# Refining a nanobody against a bacterial DUF1273 family protein

The surface this nanobody covers on its target, a bacterial DUF1273 family protein, is made of one face of a helix, the strands beside it and the adjoining loops. It mixes aromatic and aliphatic side chains with several lysines.

Target sequence: MNKKVFISGSISIKRLPKEALKSIDKIISKKFEILVGDARGVDSLVQRYCASRGYYNVKVYSIYDIPRNKISDKFRFEKVEVTESVRRKRESERQQAKDQAMTRDCDYCLVIWNGKSKGSYANILRAKELKKGLKVVINN

Starting nanobody: DVQLVESGGGLVQPGGSLRLSCAASESIPPSQPMAWYRQGPGEQRELVAVIISPGLPVYADSVKGRFTISRDNAKNMVYLLMSNLRPEDTAVYYCNRLNGTPWGQGTQVTVSS

This is the structural model for those sequences.
Amino acid sequence: MNKKVFISGSISIKRLPKEALKSIDKIISKKFEILVGDARGVDSLVQRYCASRGYYNVKVYSIYDIPRNKISDKFRFEKVEVTESVRRKRESERQQAKDQAMTRDCDYCLVIWNGKSKGSYANILRAKELKKGLKVVINN
Amino acid sequence: DVQLVESGGGLVQPGGSLRLSCAASESIPPSQPMAWYRQGPGEQRELVAVIISPGLPVYADSVKGRFTISRDNAKNMVYLLMSNLRPEDTAVYYCNRLNGTPWGQGTQVTVSS
């Protein structure tokens, strides 16, 4: 009963597709914990959807002390520590630490992907490498 | 650069089927994701289906249940089996490595009564 689902996706997505909403509804019905980032796009949309359903078994990950986006005070927060060498890298590379942590922490991954974004593709590959349960939803 | 040649398009009635083929000029590693895209008139090219890894095909919602992507590594071929075609499927279809360049000429699919 303590299964965890890492939900991620492209920052350019403006609406969650129906297939993604159905998957999130299943996660909610099973009372699984949702692990999600603090970005705009899919991260924020998932948080808003969960809050609209009154579902607060959600943990928001960030590399920052104050997450960029945490939609509800009722969500939990996990700060991901980054090493000194990672701290000096580009923003996109620094954000990988958060995705790596969530992939390791989860049992299942749901990726809502525009078919182009490199971050979402990296999450797909990481889930495969770590042999996590994986579902990919394409939203063009 | 690997050259990719699409074929199998044509004019078909709604509800019909077509099988598109993509011939690669040289072998493509089995681990390389291969995809089909399509582009309608005045529209942006969109991803239709991708084989991310063996046994992991992924489809755009608009074609799920109607289209099947497959590949034959021994023949350097990628296929798209399209069934129950609709007028909205009318487009030029392209094969490529996921996020790859360059693009081939594509193959036109027209669904019209």

Residues are numbered sequentially along each chain, not by an antibody scheme. All structures and changes in binding described here are predictions, and none is a measurement.

At the start, the binder's CDR1 residue P33 and CDR3 residue L98 lie against the target's Y121. CDR2 covers the target's helix at I124 and K128 and a strand at V136 and I138. Framework residues E46 and L47 meet the target's N140, while D61 and K64 sit near its E19. Each round alters the parent sequence, meaning the best design so far.

## Round 1: S53K/L98K

The binder's S53, in CDR2, rests against the target's K128, and L98 sits on the rings of the target's W113 and Y121. With lysine at both positions, the variant scores far below the parent sequence.

No reliable binding pose emerges. A plausible cost is placing a charge on an aromatic patch already bordered by lysines, though the two changes are not separated.

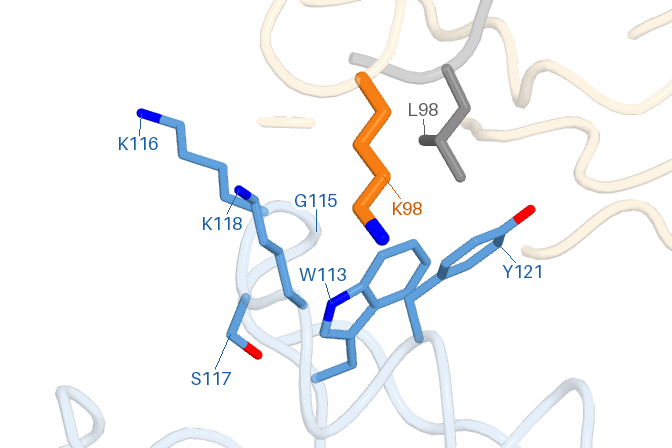
L98K beside target W113, K116 and Y121, with the old side chain in gray, the new one in orange and target residues in blue. Throughout, dashed lines are the polar contacts of just the one model drawn; the discussion ignores those that don't recur across predictions.

## Round 2: I52P/S53R

In CDR2, I52 contacts the target's I124, and its neighbor S53 contacts K128. This pair of changes is computed to be strongly unfavorable.

The model cannot place the variant with confidence. Proline removes a backbone hydrogen bond donor and may distort the start of the loop, but arginine's share is unknown.

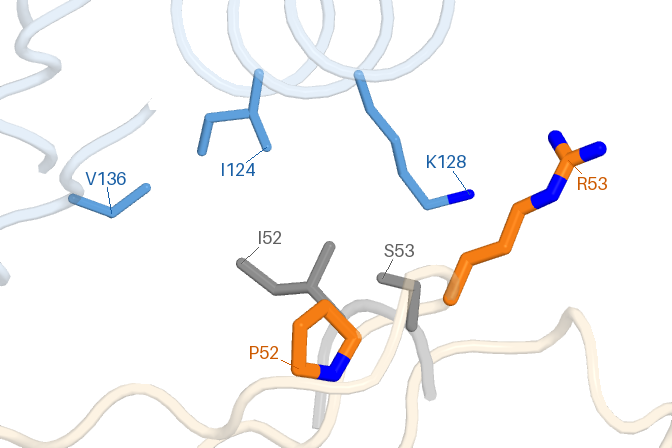
I52P/S53R laid onto the earlier design's pose, near target I124, K128 and V136.

## Round 3: V50A/L98Y

V50 in CDR2 only grazes the target's I138, whereas L98 is seated on W113 and Y121. The variant is predicted to bind worse than the parent sequence.

Its pose is uncertain. Alanine may leave a gap beneath CDR2, or tyrosine may be too bulky for the space leucine fills.

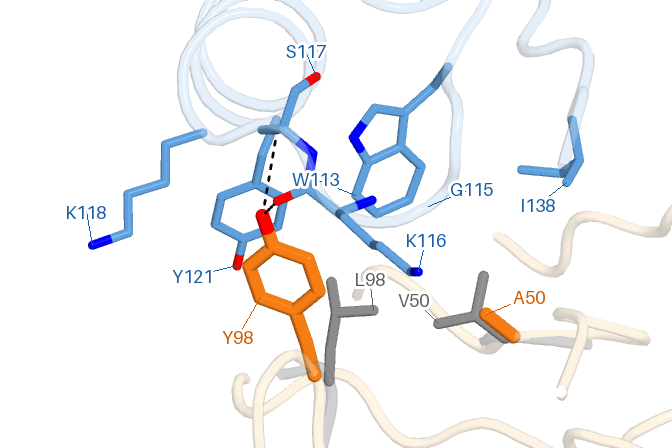
V50A/L98Y with target W113, Y121 and I138.

## Round 4: I52Y/L56N

Tyrosine replaces I52, which lies against the target's I124, and asparagine replaces L56, a CDR2 residue that just brushes L134. The result scores far below the parent sequence.

With no dependable pose, the cause can only be inferred. Both changes bring polar groups toward a nonpolar surface, and the ring may also crowd the helix.

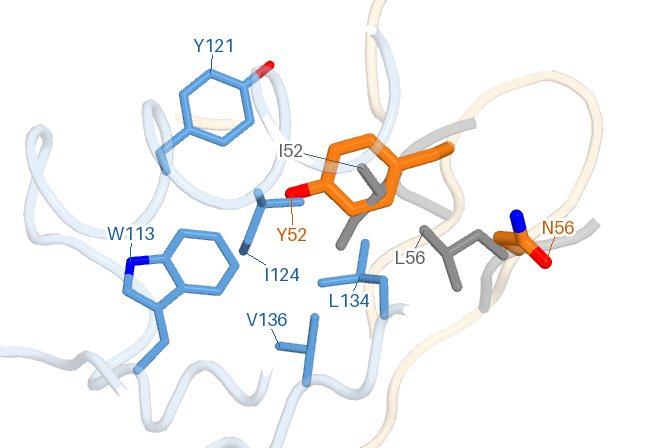
I52Y/L56N laid onto the earlier design's pose, near target Y121, I124 and L134.

## Round 5: I52W/N99W

Tryptophan goes in for both I52, on the target's I124, and CDR3's N99, which skims the target's loop at G115 and K116. The combination is computed to be unfavorable.

Again the placement is unresolved. Tryptophan's large, rigid ring system may be hard to accommodate at either site.

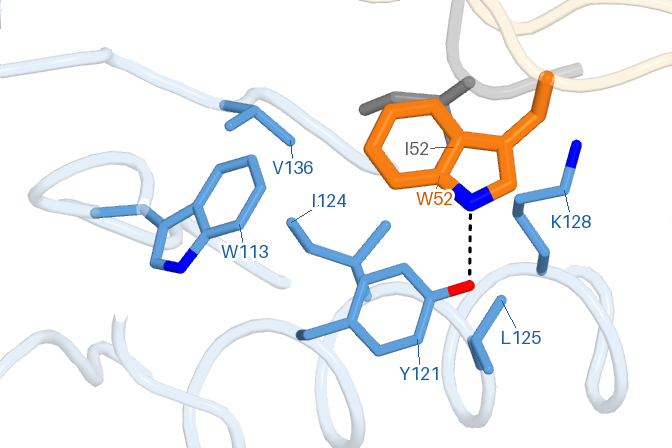
I52W beside target W113, Y121 and I124.

## Round 6: I52L/S53I

I52 and S53, which meet the target's I124 and K128 respectively, both take new aliphatic side chains. The variant scores about level with the parent sequence, which is kept.

L52 retains I124 and also reaches the target's W113 and Y121, while I53 stays against K128. The binder's N99 gains a hydrogen bond to the backbone of K116. Position 52 seems to tolerate a residue of similar size and chemistry, yet extra contacts need not mean better predicted binding.

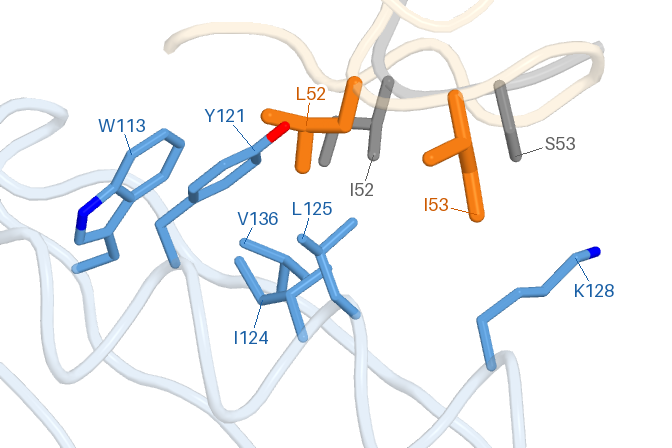
I52L/S53I with target W113, Y121, I124 and K128.

## Round 7: V58F/Y59L

In CDR2, V58 lies across the target's strand residues V136 and I138, and Y59 has only marginal contact with I138. Predicted binding is worse than for the parent sequence.

No trustworthy pose is found. Phenylalanine may be too broad for valine's place on the strand, and losing the tyrosine may unsettle the binder's own packing.

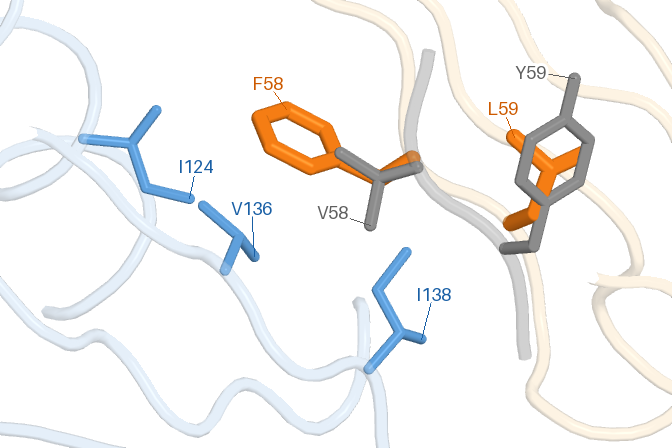
V58F/Y59L next to target I124, V136 and I138.

## Round 8: L56F/N99F

L56 makes only glancing contact with the target's L134, as N99 does with G115 and K116. With phenylalanine at both, the design scores far above the parent sequence and replaces it.

F56 now rests on the target's K128 and L134, and F99 nestles among W113, K116, K118 and Y121. The binder's L47 picks up W113 and G115, while I52 lets go of I124. Flat nonpolar rings suit both aromatic neighbors and the hydrocarbon stems of lysines, so the gain probably comes from filling two loosely covered sites. How it divides between them is unknown.

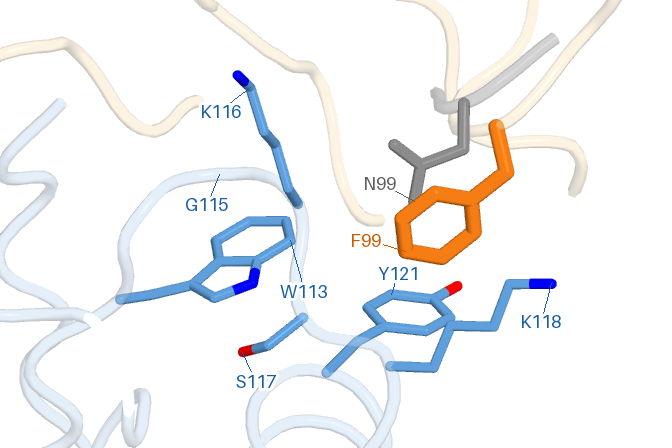
N99F among target W113, K116, K118 and Y121.

## Round 9: V58L/T101R

V58 contacts the target's V136 and I138 at the outset, and T101 in CDR3 has no lasting contact with the target. This variant is predicted to bind better and becomes the parent sequence.

L58 keeps V136 and trades I138 for I124, which the binder's F56 now touches too. R101 stays free of steady contact. The salt bridge from the binder's K64 to the target's E19 disappears, along with the like-charge approach of D61 to E19. Leucine's longer reach may help bridge strand and helix, although an electrostatic effect of the arginine cannot be excluded.

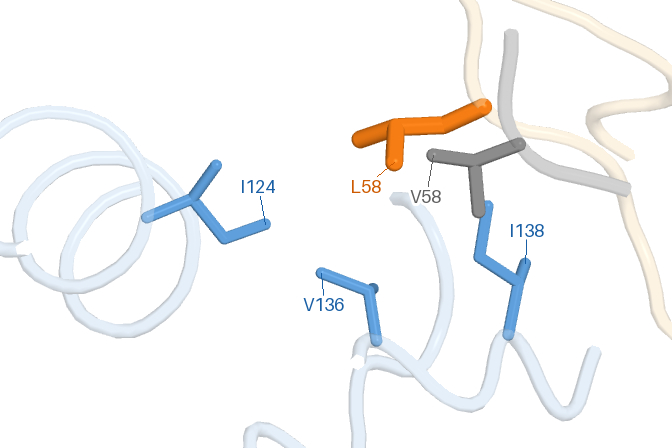
V58L with target I124, V136 and I138.

## Round 10: L58Y/F99W

L58 spans the target's I124 and V136, and F99 sits among W113, K116, K118 and Y121. Enlarging both is computed to be strongly unfavorable.

Y58 keeps the same partners. W99 holds K118 and Y121 and hydrogen bonds to the K116 backbone, but no longer packs against W113. The binder's L47 also loses W113, F56 loses I124, P33 returns to Y121, and D61 nears E19 again. The larger rings seem to shift the binder out of its close fit.

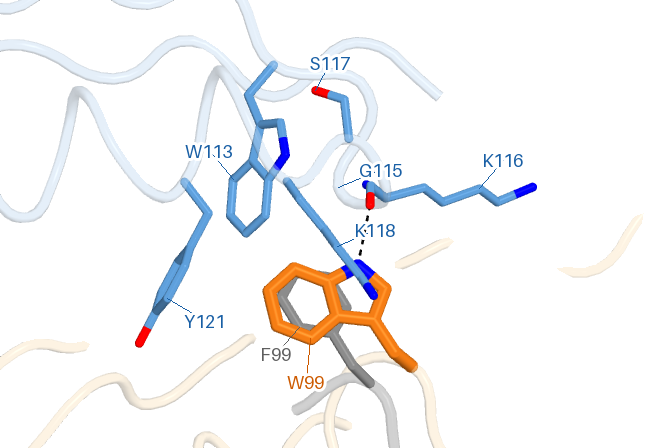
F99W beside target W113, K116, K118 and Y121.

## Round 11: Y59L/L98Y

Y59 lightly touches the target's I138, and L98 lies on W113 and Y121. The variant falls far below the parent sequence in score.

L59 remains peripheral. Y98 keeps both aromatic partners and adds a hydrogen bond to the backbone of the target's G115, but the binder's F99 loses W113 and K116. Tyrosine may be displacing its neighbor, at a cost the hydrogen bond cannot repay, and Y59L may contribute as well.

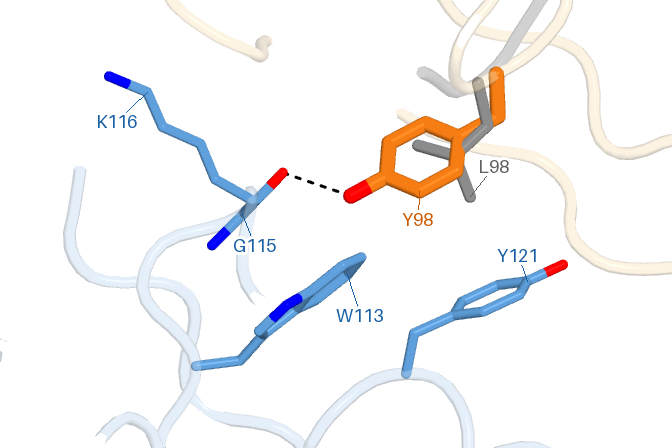
L98Y with target W113, G115, K116 and Y121.

## Round 12: S53K/P57I

By now S53 only brushes the target's K128, and P57, also in CDR2, has no stable target contact. The changes are computed to be favorable, and the variant is carried forward as the parent sequence.

Neither K53 nor I57 contacts the target consistently, so the contacts do not explain the gain. Lysine is evidently acceptable at 53 here, which points toward L98K as the problem in round 1, though the background differs.

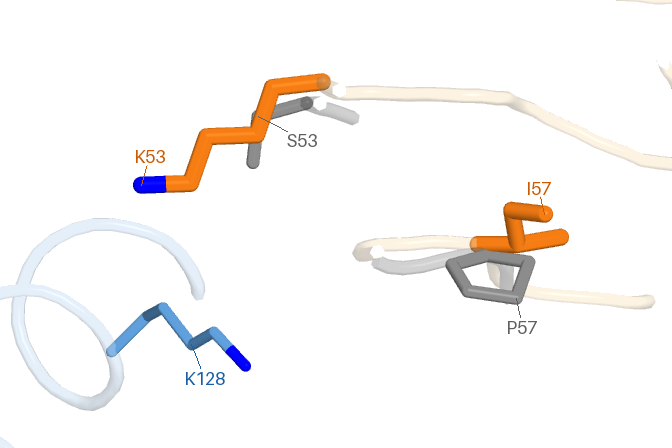
S53K/P57I near target K128.

## Round 13: F56E/F99K

F56 covers the target's I124, K128 and L134, while F99 occupies the site around W113 and Y121. With charged residues in their places, the design is predicted to bind far worse.

It has no convincing pose. Glutamate could in principle pair with K128, but both changes give up nonpolar packing, and K99 would bring a positive charge toward the target's K116 and K118.

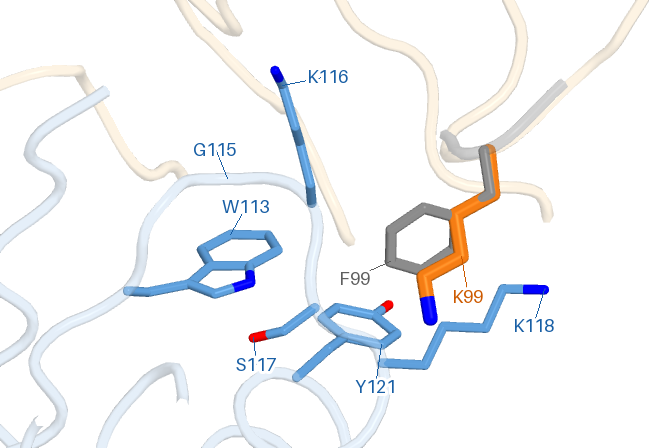
F99K laid onto the earlier design's pose, among target W113, K116, K118 and Y121.

## Round 14: Y59S/F99A

Small residues replace Y59, at the edge of the target's I138, and F99, which contacts W113, K116, K118 and Y121. This design scores far below the parent sequence.

S59 still grazes I138, but A99 makes no steady contact, and the binder's D61 moves close to E19. Emptying the site of F99 is the likeliest cause, since a methyl group cannot stand in for a ring.

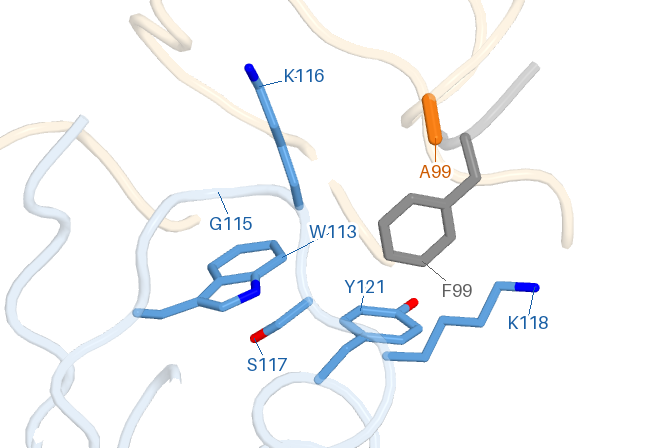
F99A with target W113, K116, K118 and Y121.

## Round 15: F56P/L58I

F56 lies on the target's I124, K128 and L134, and L58 on I124 and V136. The computed effect of changing both is strongly unfavorable, so the parent sequence stands.

P56 scarcely reaches K128 and L134. I58 contacts V136 and I138, as the original valine did, and D61 again approaches E19. Neither new residue covers I124, suggesting that CDR2 has lost much of its hold on the helix.

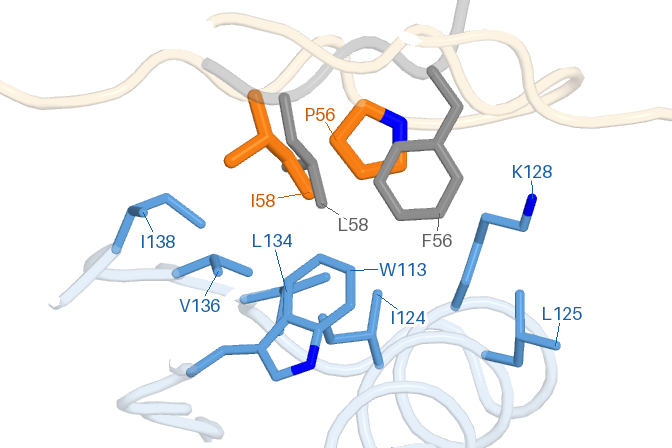
F56P/L58I with target I124, K128, L134, V136 and I138.

## The resulting design

The best design comes from round 12 and carries S53K/L56F/P57I/V58L/N99F/T101R. It scores far above the starting nanobody, and its interface is predicted with confidence.

Final nanobody: DVQLVESGGGLVQPGGSLRLSCAASESIPPSQPMAWYRQGPGEQRELVAVIIKPGFILYADSVKGRFTISRDNAKNMVYLLMSNLRPEDTAVYYCNRLFGRPWGQGTQVTVSS

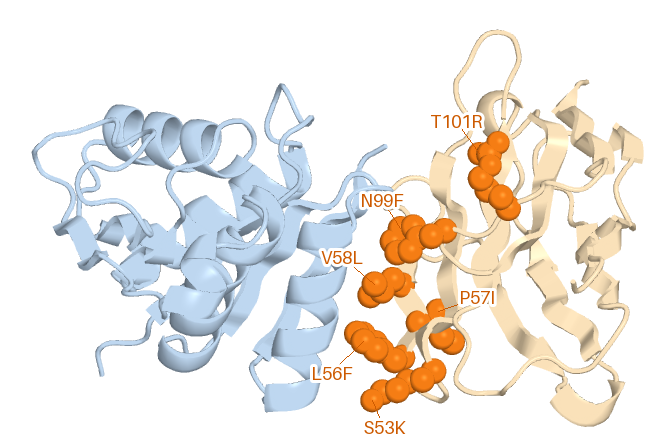
The whole final complex, with the target in pale blue, the binder in pale orange and side chains that differ from the start as orange spheres.

## What this target wants from a binder

The predictions favor nonpolar side chains of well-matched size on two neighboring patches. On one, the binder's F99 fits among the target's W113, K116, K118 and Y121, with L98 and I52 on Y121 and L47 on W113 and G115. On the other, F56 and L58 cover the target's I124, K128, L134 and V136. Hydrogen bonds complete the modelled interface, from the binder's Q44 to K116, L47's backbone to N140, and D61's backbone to that of I138.

The preferred residues are phenylalanine at 56 and 99, leucine at 58 and 98, and isoleucine or leucine at 52. Positive charge is tolerated at 53 and 101, which lack steady target contact.

The predictions argue against charges at 56, 98 or 99, proline at 52 or 56, aromatic rings at 52, 58 or 98, tryptophan or alanine at 99, and replacing Y59. Because every change was tested in a pair, these are patterns across variants and remain uncertain for any single residue.